Side-chain replacements in a minibinder against a NUDIX domain-containing protein

The target was a NUDIX domain-containing protein from Candidatus Saccharibacteria.

Target sequence: MINNTTLFVSTVVVKDGKLLVVQEGKNNYGQLDTWNFPAGHVEPGERLVDAAIREAKEESGYTVAIDGVLSVLLKNTDSGMSLVVFFLGHVADGSPVAHEEGIQQVDFVTLEALEKLNLRFPDDMIEPARRALSDKSYSLDIIMDYQEA

Starting binder sequence: MRERTLPEELGKFGRGSEYEYRKAQRRIERAKERGLADPEYTARQYAEFEANFRRDAPAFLALN

Modelled complex:
């Protein structure tokens, strides 16, 4: 039995009471035109916070700073496991650069607007958003990083 | 299972598949740049892409 476990990070970036979202590309038949927080795989050799900053920059064009951990989500499916770390972040530097080609749109939205969007993960995104807007996060010190020589 | 070339599969699915394929390639390339290249890691990135592509492709093919 092959154990297939994937690590993801997702960053809830708050600015002026609004949440950073990115609209993913749609397939040729318009079936996937969904909104998500900046998110992606944690890659070999990468620290969790560094992955979060990299994905936010790539997908939204914003340079962000990470303020804390909002939640950790374990997904168990027939095809394997996924672990998602949700971070709280803020824009660290003013103007964004161009986002990557596969992203259609980048926006800051209120929670009310977020709840009305076609979300990629509607069951997973609302609670982290609520925590972010309430400033309910855990210190980054809960993340311990082991580096082998 | 029989190995298939990704260009053939992309031709059946369109530009969304190409974007996902390029993301998998970037993860593989960054692992190489970091000196962490691993054939098992590489195989998993393509397997993940193929699983997602096959999950999505039946809906796409059913419309065609």

All structures and effects on binding were computed, not measured, and may be in error.

1. K12V/L63R scored about level with the starting design, which remained the reference, the best design so far. Neither the binder's Lys12 in helix 1 nor its Leu63 in helix 2 had made a lasting contact with the target. In the shifted pose of the variant, Val12 grazed target Tyr29, Arg63 found no steady partner, and binder Arg34 lost its salt bridge to target Glu46.

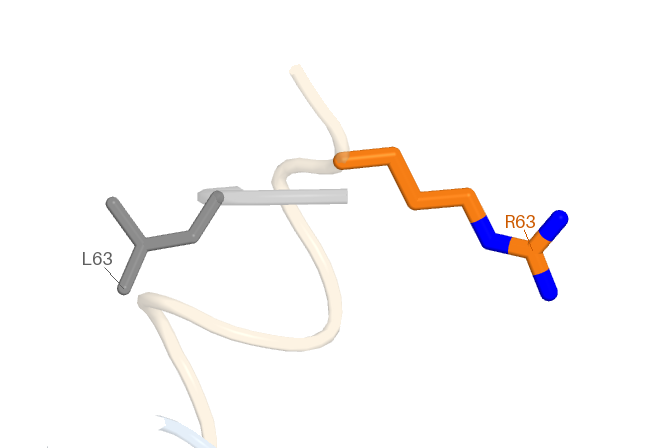
L63R, with the old binder superposed on the new pose and no target residue near enough to draw; close-ups show old side chains in gray, new ones in orange and target residues in blue. Each close-up shows one of several predicted models, with close polar atoms joined by dashes; the description keeps to bonds found in a majority of the models.

2. G16A/L63R was computed to be neutral, and the starting design was kept. Gly16 in helix 1 had no stable target contact, and the methyl group added by alanine only brushed target Asn27. Arg63 again stayed unengaged, so the pair added little to the interface.

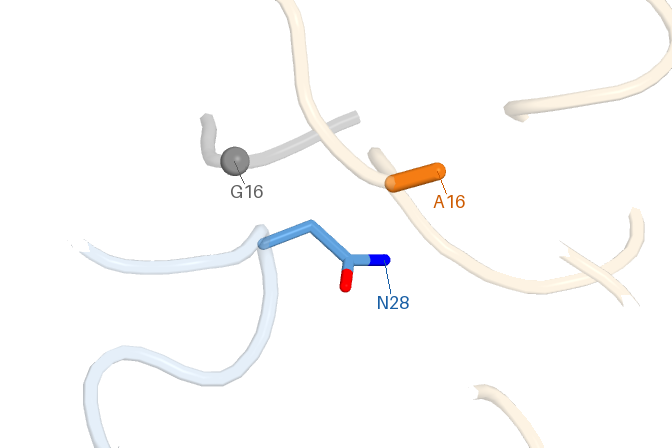
G16A beside target Asn28, with the old binder superposed on the new pose.

3. Q45I underperformed the reference in silico and was discarded. Gln45 in helix 2 had made only marginal contact with target His41, yet the isoleucine variant could not be placed reliably on the target. So light a contact does not explain the result, although a branched, nonpolar side chain may be poorly suited to this polar edge.

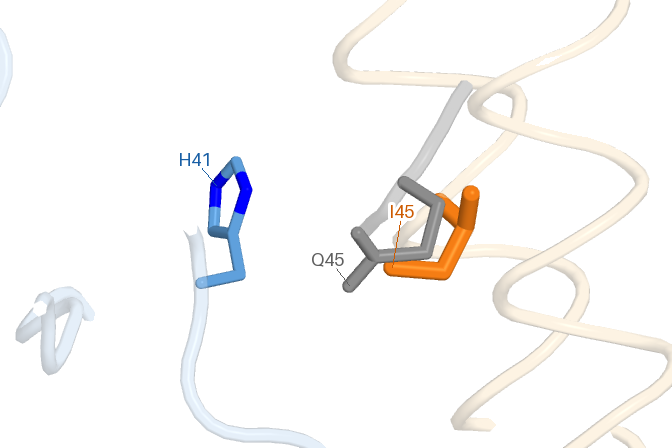
Q45I beside target His41.

4. R27H/N64T gave a large predicted loss and was dropped. Arg27 in helix 1 had hydrogen-bonded to target His41 and lain against both that ring and target Glu43, whereas the binder's terminal Asn64 had no steady partner. The variant yielded no dependable pose. Histidine is shorter than arginine and mostly uncharged, which could make it a poorer neighbor for a glutamate, but the two replacements were not tested separately.

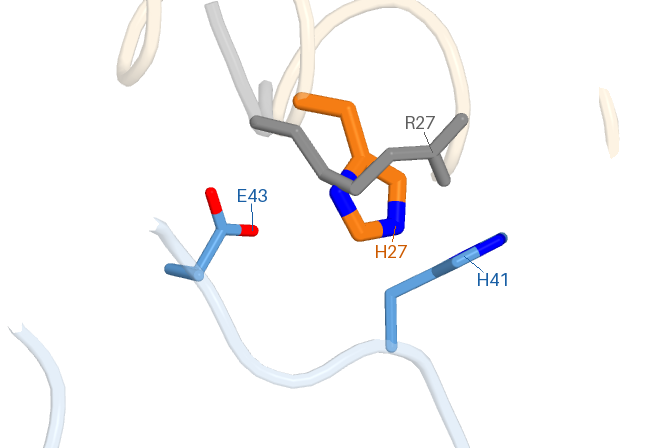
R27H with target His41 and Glu43.

5. G14L/L63R scored far above the starting design and became the reference. Position 14 in helix 1 made no stable target contact as glycine or as leucine, and Arg63 only just reached target Gly30. The larger changes were elsewhere: binder Arg4 formed a salt bridge with target Asp33, and binder Glu9 and Lys12 settled against target Leu32 and Gly25, respectively. The bridge from binder Arg26 to target Glu100 was lost.

Leucine favors a helix much more than glycine does, so it may have steadied this part of helix 1 and positioned its neighbors. The two neutral variants containing L63R point toward G14L, though they do not exclude a joint effect.

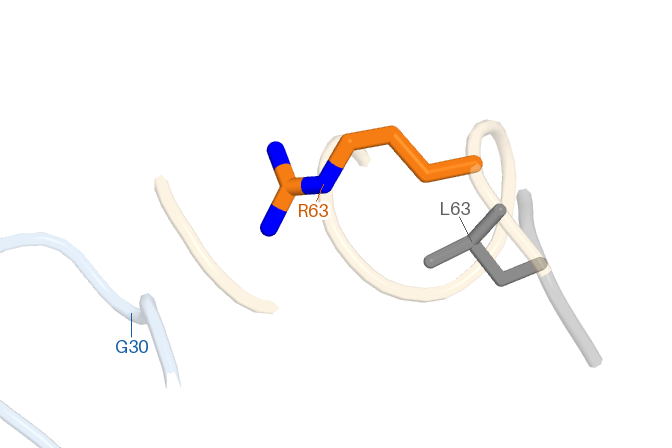
L63R near target Gly30, with the old binder superposed on the new pose.

6. K12V/D56L was disfavored by the calculation and was not retained. In the new reference, binder Lys12 lay against target Gly25 and Leu32, formed a salt bridge with Asp33 and hydrogen-bonded to Gln104. Valine kept only the Gly25 contact. In helix 2, Leu56 preserved the packing of Asp56 against target Tyr29 and Gly30 and added Asn28, but could not reproduce its hydrogen bond to the Gly30 backbone.

Binder Phe13 and Arg55 also withdrew from target Gly30 and Tyr29, respectively, while binder Arg26 recovered its salt bridge. The lost polar bonds and packing probably outweighed the additions, with each replacement's share unknown.

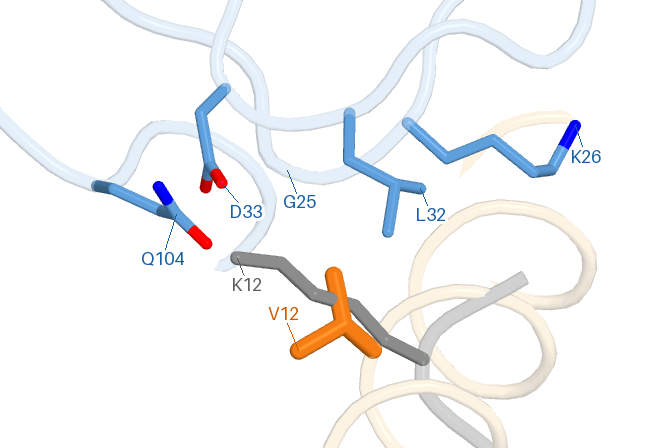
K12V with target Gly25, Lys26, Leu32, Asp33 and Gln104.

7. R27Q/E48L scored far below the reference and was rejected. Arg27 in helix 1 and Glu48 in helix 2 had both rested against target His41, with Glu48 supplying a hydrogen bond. Gln27 touched only target Glu43, and Leu48 made no lasting contact. Removing both partners of the histidine is a likely cause, and the return of the bridge between binder Arg26 and target Glu100 did not compensate.

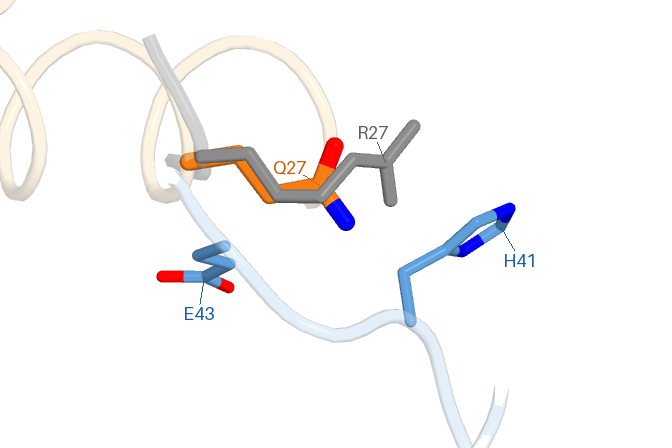
R27Q with target His41 and Glu43.

8. G11A produced no appreciable predicted change and was not carried forward. Neither glycine nor alanine engaged the target from this helix 1 position. Binder Arg26 again paired with target Glu100, suggesting that this salt bridge had little influence on the outcome.

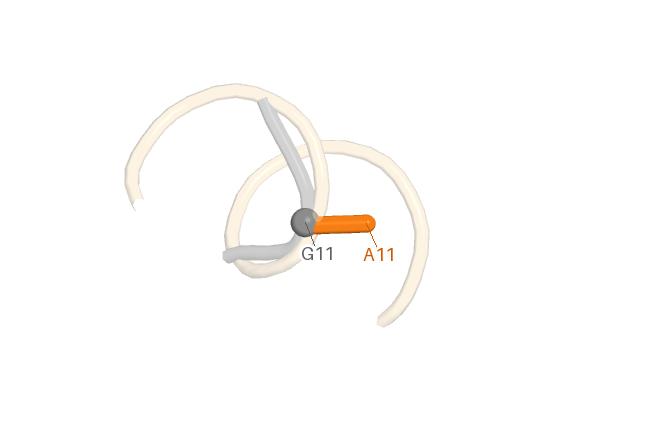
G11A, with no target residue close enough to be drawn.

9. S17A was computed to be strongly unfavorable, so serine was kept. The hydroxyl of Ser17 in helix 1 had hydrogen-bonded to target Lys26, and without it the binder's placement became uncertain. Since alanine differs only by that group, the hydroxyl appeared important in this reference, whether for the bond itself or for the local shape of the binder.

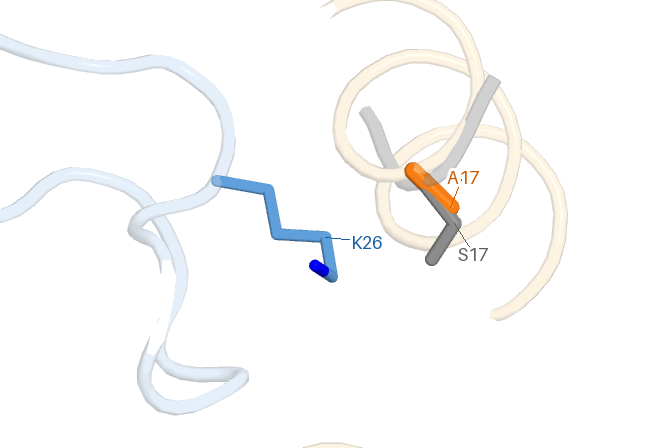
S17A beside target Lys26, with the variant superposed on the earlier design's pose.

10. E20Y/R27W underperformed by a wide margin in silico and was set aside. Binder Glu20 in helix 1 had contacted target Asn28; tyrosine kept that contact, reached Asn27 and hydrogen-bonded to Glu24. Trp27 covered target His41 and Glu43 as arginine had, and binder Asn52 gained a hydrogen bond to target Asn28.

However, binder Phe13 left target Gly30, and binder Arg34 moved away from both target Glu46 and the like-charged Arg54. The contacts do not readily explain so large a loss. Removing the positive charge beside target Glu43 is one possibility, shared with the histidine and glutamine variants at position 27.

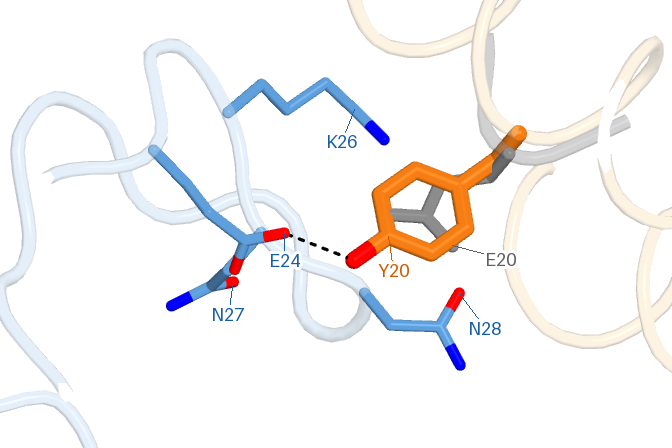
E20Y with target Glu24, Lys26, Asn27 and Asn28.

11. D56S scored on a par with the reference, which stayed in place. Serine gave up the aspartate's packing and backbone hydrogen bond at target Gly30, kept the Tyr29 contact and hydrogen-bonded to Lys26 instead. Binder Arg44 and Asn52 picked up target Asn4 and Asn28, respectively, while binder Ala31 lost target Pro44. A small polar residue at position 56 apparently could trade one hydrogen bond for another.

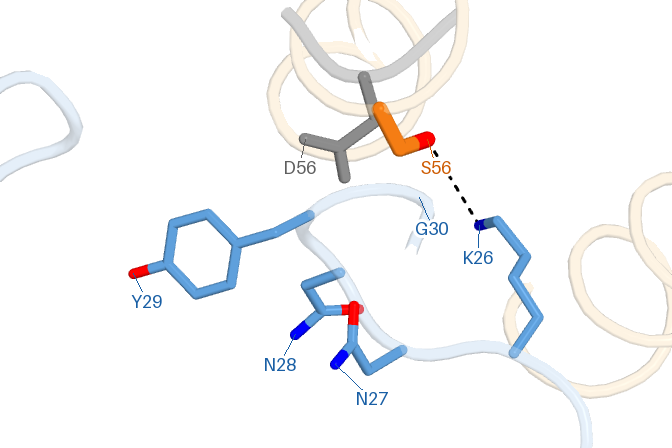
D56S with target Lys26, Asn27, Asn28, Tyr29 and Gly30.

12. K12Y/L36Q resulted in a predicted loss and was not adopted. Tyr12 retained target Leu32 but lost the lysine's contacts with Gly25, Asp33 and Gln104. In the binder's connecting loop, Gln36 lay against target Pro44 as leucine had, and also reached Gly45. Binder Arg34 gained packing against target Glu46, and target Lys26 exchanged its hydrogen bond with binder Ser17 for a salt bridge with binder Asp56. Either the bulky ring at position 12 or a polar amide beside the nonpolar proline could have been responsible.

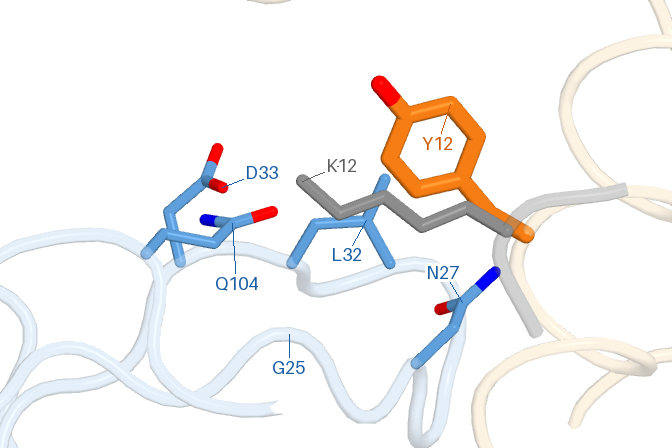
K12Y with target Gly25, Asn27, Leu32, Asp33 and Gln104.

13. S17W was heavily disfavored by the calculation and was discarded. It removed the hydroxyl that bonded to target Lys26, and no trustworthy pose emerged. The large indole may have crowded the site, but alanine had also fared very poorly, so the loss of serine's small polar group is the explanation that fits both.

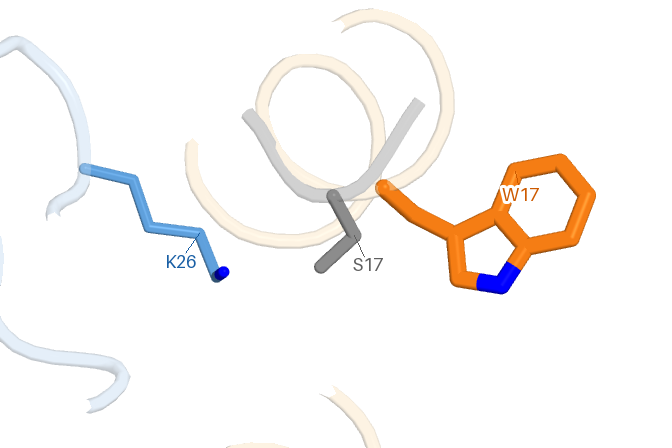
S17W beside target Lys26, with the variant superposed on the earlier design's pose.

14. K12V/G16A outperformed the reference in silico, and both replacements were carried forward. Val12 kept only target Leu32, giving up Gly25 and the polar bonds to Asp33 and Gln104. One helical turn away, Ala16 fitted against target Gly25 and Lys26, where glycine had merely skimmed Lys26. Binder Phe13 moved from target Gly30 to Leu32, and binder Tyr19 and Arg55 gained target Ile103 and Asn28, respectively. Binder Ala31 left target Pro44, and binder Ser17 lost its hydrogen bond to target Lys26, which was thus dispensable in this setting.

Close nonpolar packing seems to have more than replaced the polar bonds, with Ala16 perhaps covering the Gly25 surface that lysine vacated. Neither replacement had given a gain in its earlier pairings, so the benefit may depend on their combination or on the G14L/L63R background.

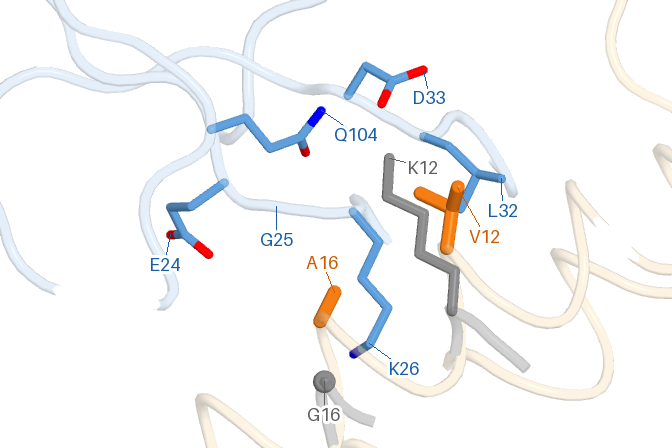
K12V/G16A with target Glu24, Gly25, Lys26, Leu32, Asp33 and Gln104.

15. R30L/L36F led to a large predicted loss, leaving the reference unchanged. Arg30 in helix 1 had formed salt bridges with target Glu43 and Glu58, despite lying against the like-charged Arg54, and binder Leu36 had rested on target Pro44. The variant could not be positioned with confidence. Leucine at position 30 would remove the repulsion but also both bridges, probably a poor exchange. The larger ring at position 36 may have contributed as well.

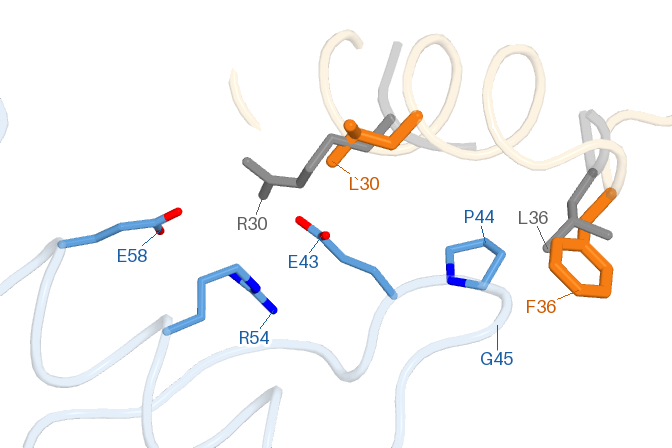
R30L/L36F with target Glu43, Pro44, Gly45, Arg54 and Glu58.

16. N64Q was favored by the calculation, and this variant became the reference. The binder's terminal Asn64 had lightly touched target Gly30, whereas glutamine, one methylene longer, had no steady partner. Binder Glu9 also loosened from target Leu32. These contacts do not account for the gain.

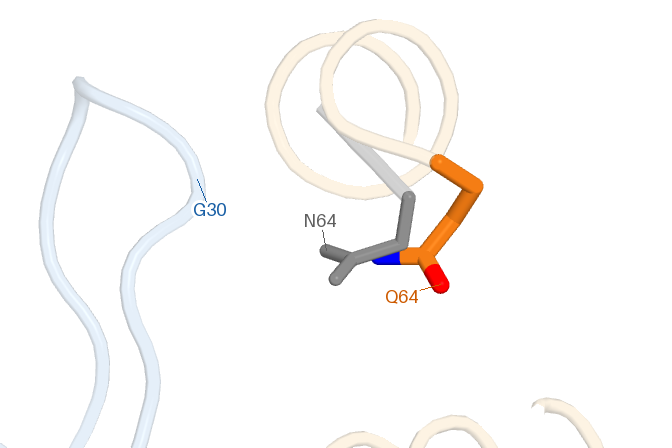
N64Q near target Gly30.

17. E9K/R63A was computed to make little difference and was not kept. Lys9 in helix 1 packed against target Leu32, which glutamate had only grazed. Ala63 retained target Gly30 but lost the arginine's contact with Gln31 and its hydrogen bond to the Tyr29 backbone. Binder Arg34 gained a salt bridge with target Glu46, while binder Glu20 lost one with target Arg120. The gains and losses may have offset each other.

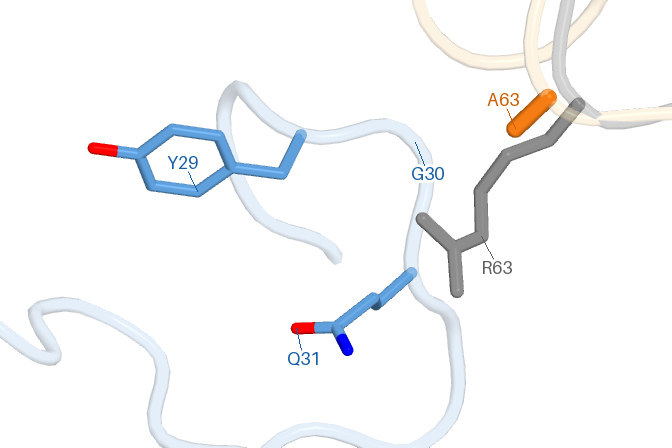
R63A with target Tyr29, Gly30 and Gln31.

The best design was variant 16, which carried K12V/G14L/G16A/L63R/N64Q. It scored far above the starting design, and its interface was predicted with confidence.

Final binder sequence: MRERTLPEELGVFLRASEYEYRKAQRRIERAKERGLADPEYTARQYAEFEANFRRDAPAFLARQ

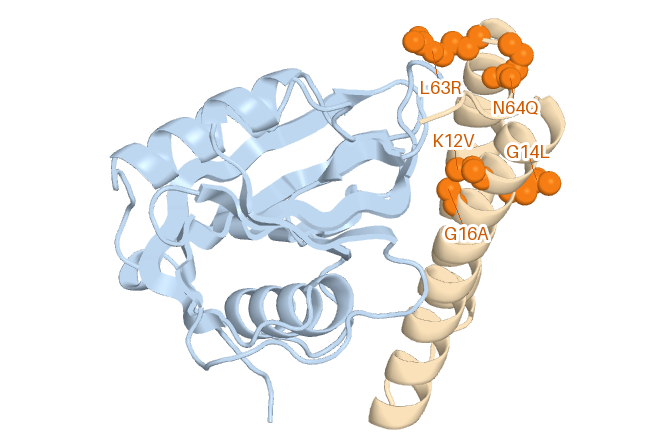
The whole final complex, with the target in pale blue, the binder in pale orange and side chains that differ from the start as orange spheres.

Overall, the predictions favored a binder that met the target's acidic residues with long, positive side chains. Binder Arg27, Arg30 and Arg34 gathered around target Glu43, with Arg30 also reaching target Glu58, while binder Arg27 and Glu48 held target His41. Binder Leu36 and Tyr41 supplied nonpolar surface for target Pro44, and binder Tyr19 lay across target Glu100, Gly102 and Ile103. At target Gly25, Lys26 and Leu32, the calculation preferred compact nonpolar packing by binder Val12 and Ala16 together, alongside Phe13 and with the helix-favoring Leu14 nearby. Small polar residues suited binder positions 17 (serine) and 56 (aspartate or serine), and glutamine was preferred at 64 for no evident reason.

The predictions argued against alanine or tryptophan at binder position 17 and isoleucine at 45. They also disfavored every variant that removed the charge of binder Arg27, Arg30 or Glu48, replaced Leu36, or introduced Tyr12 or Leu56, although those changes were tested only in pairs.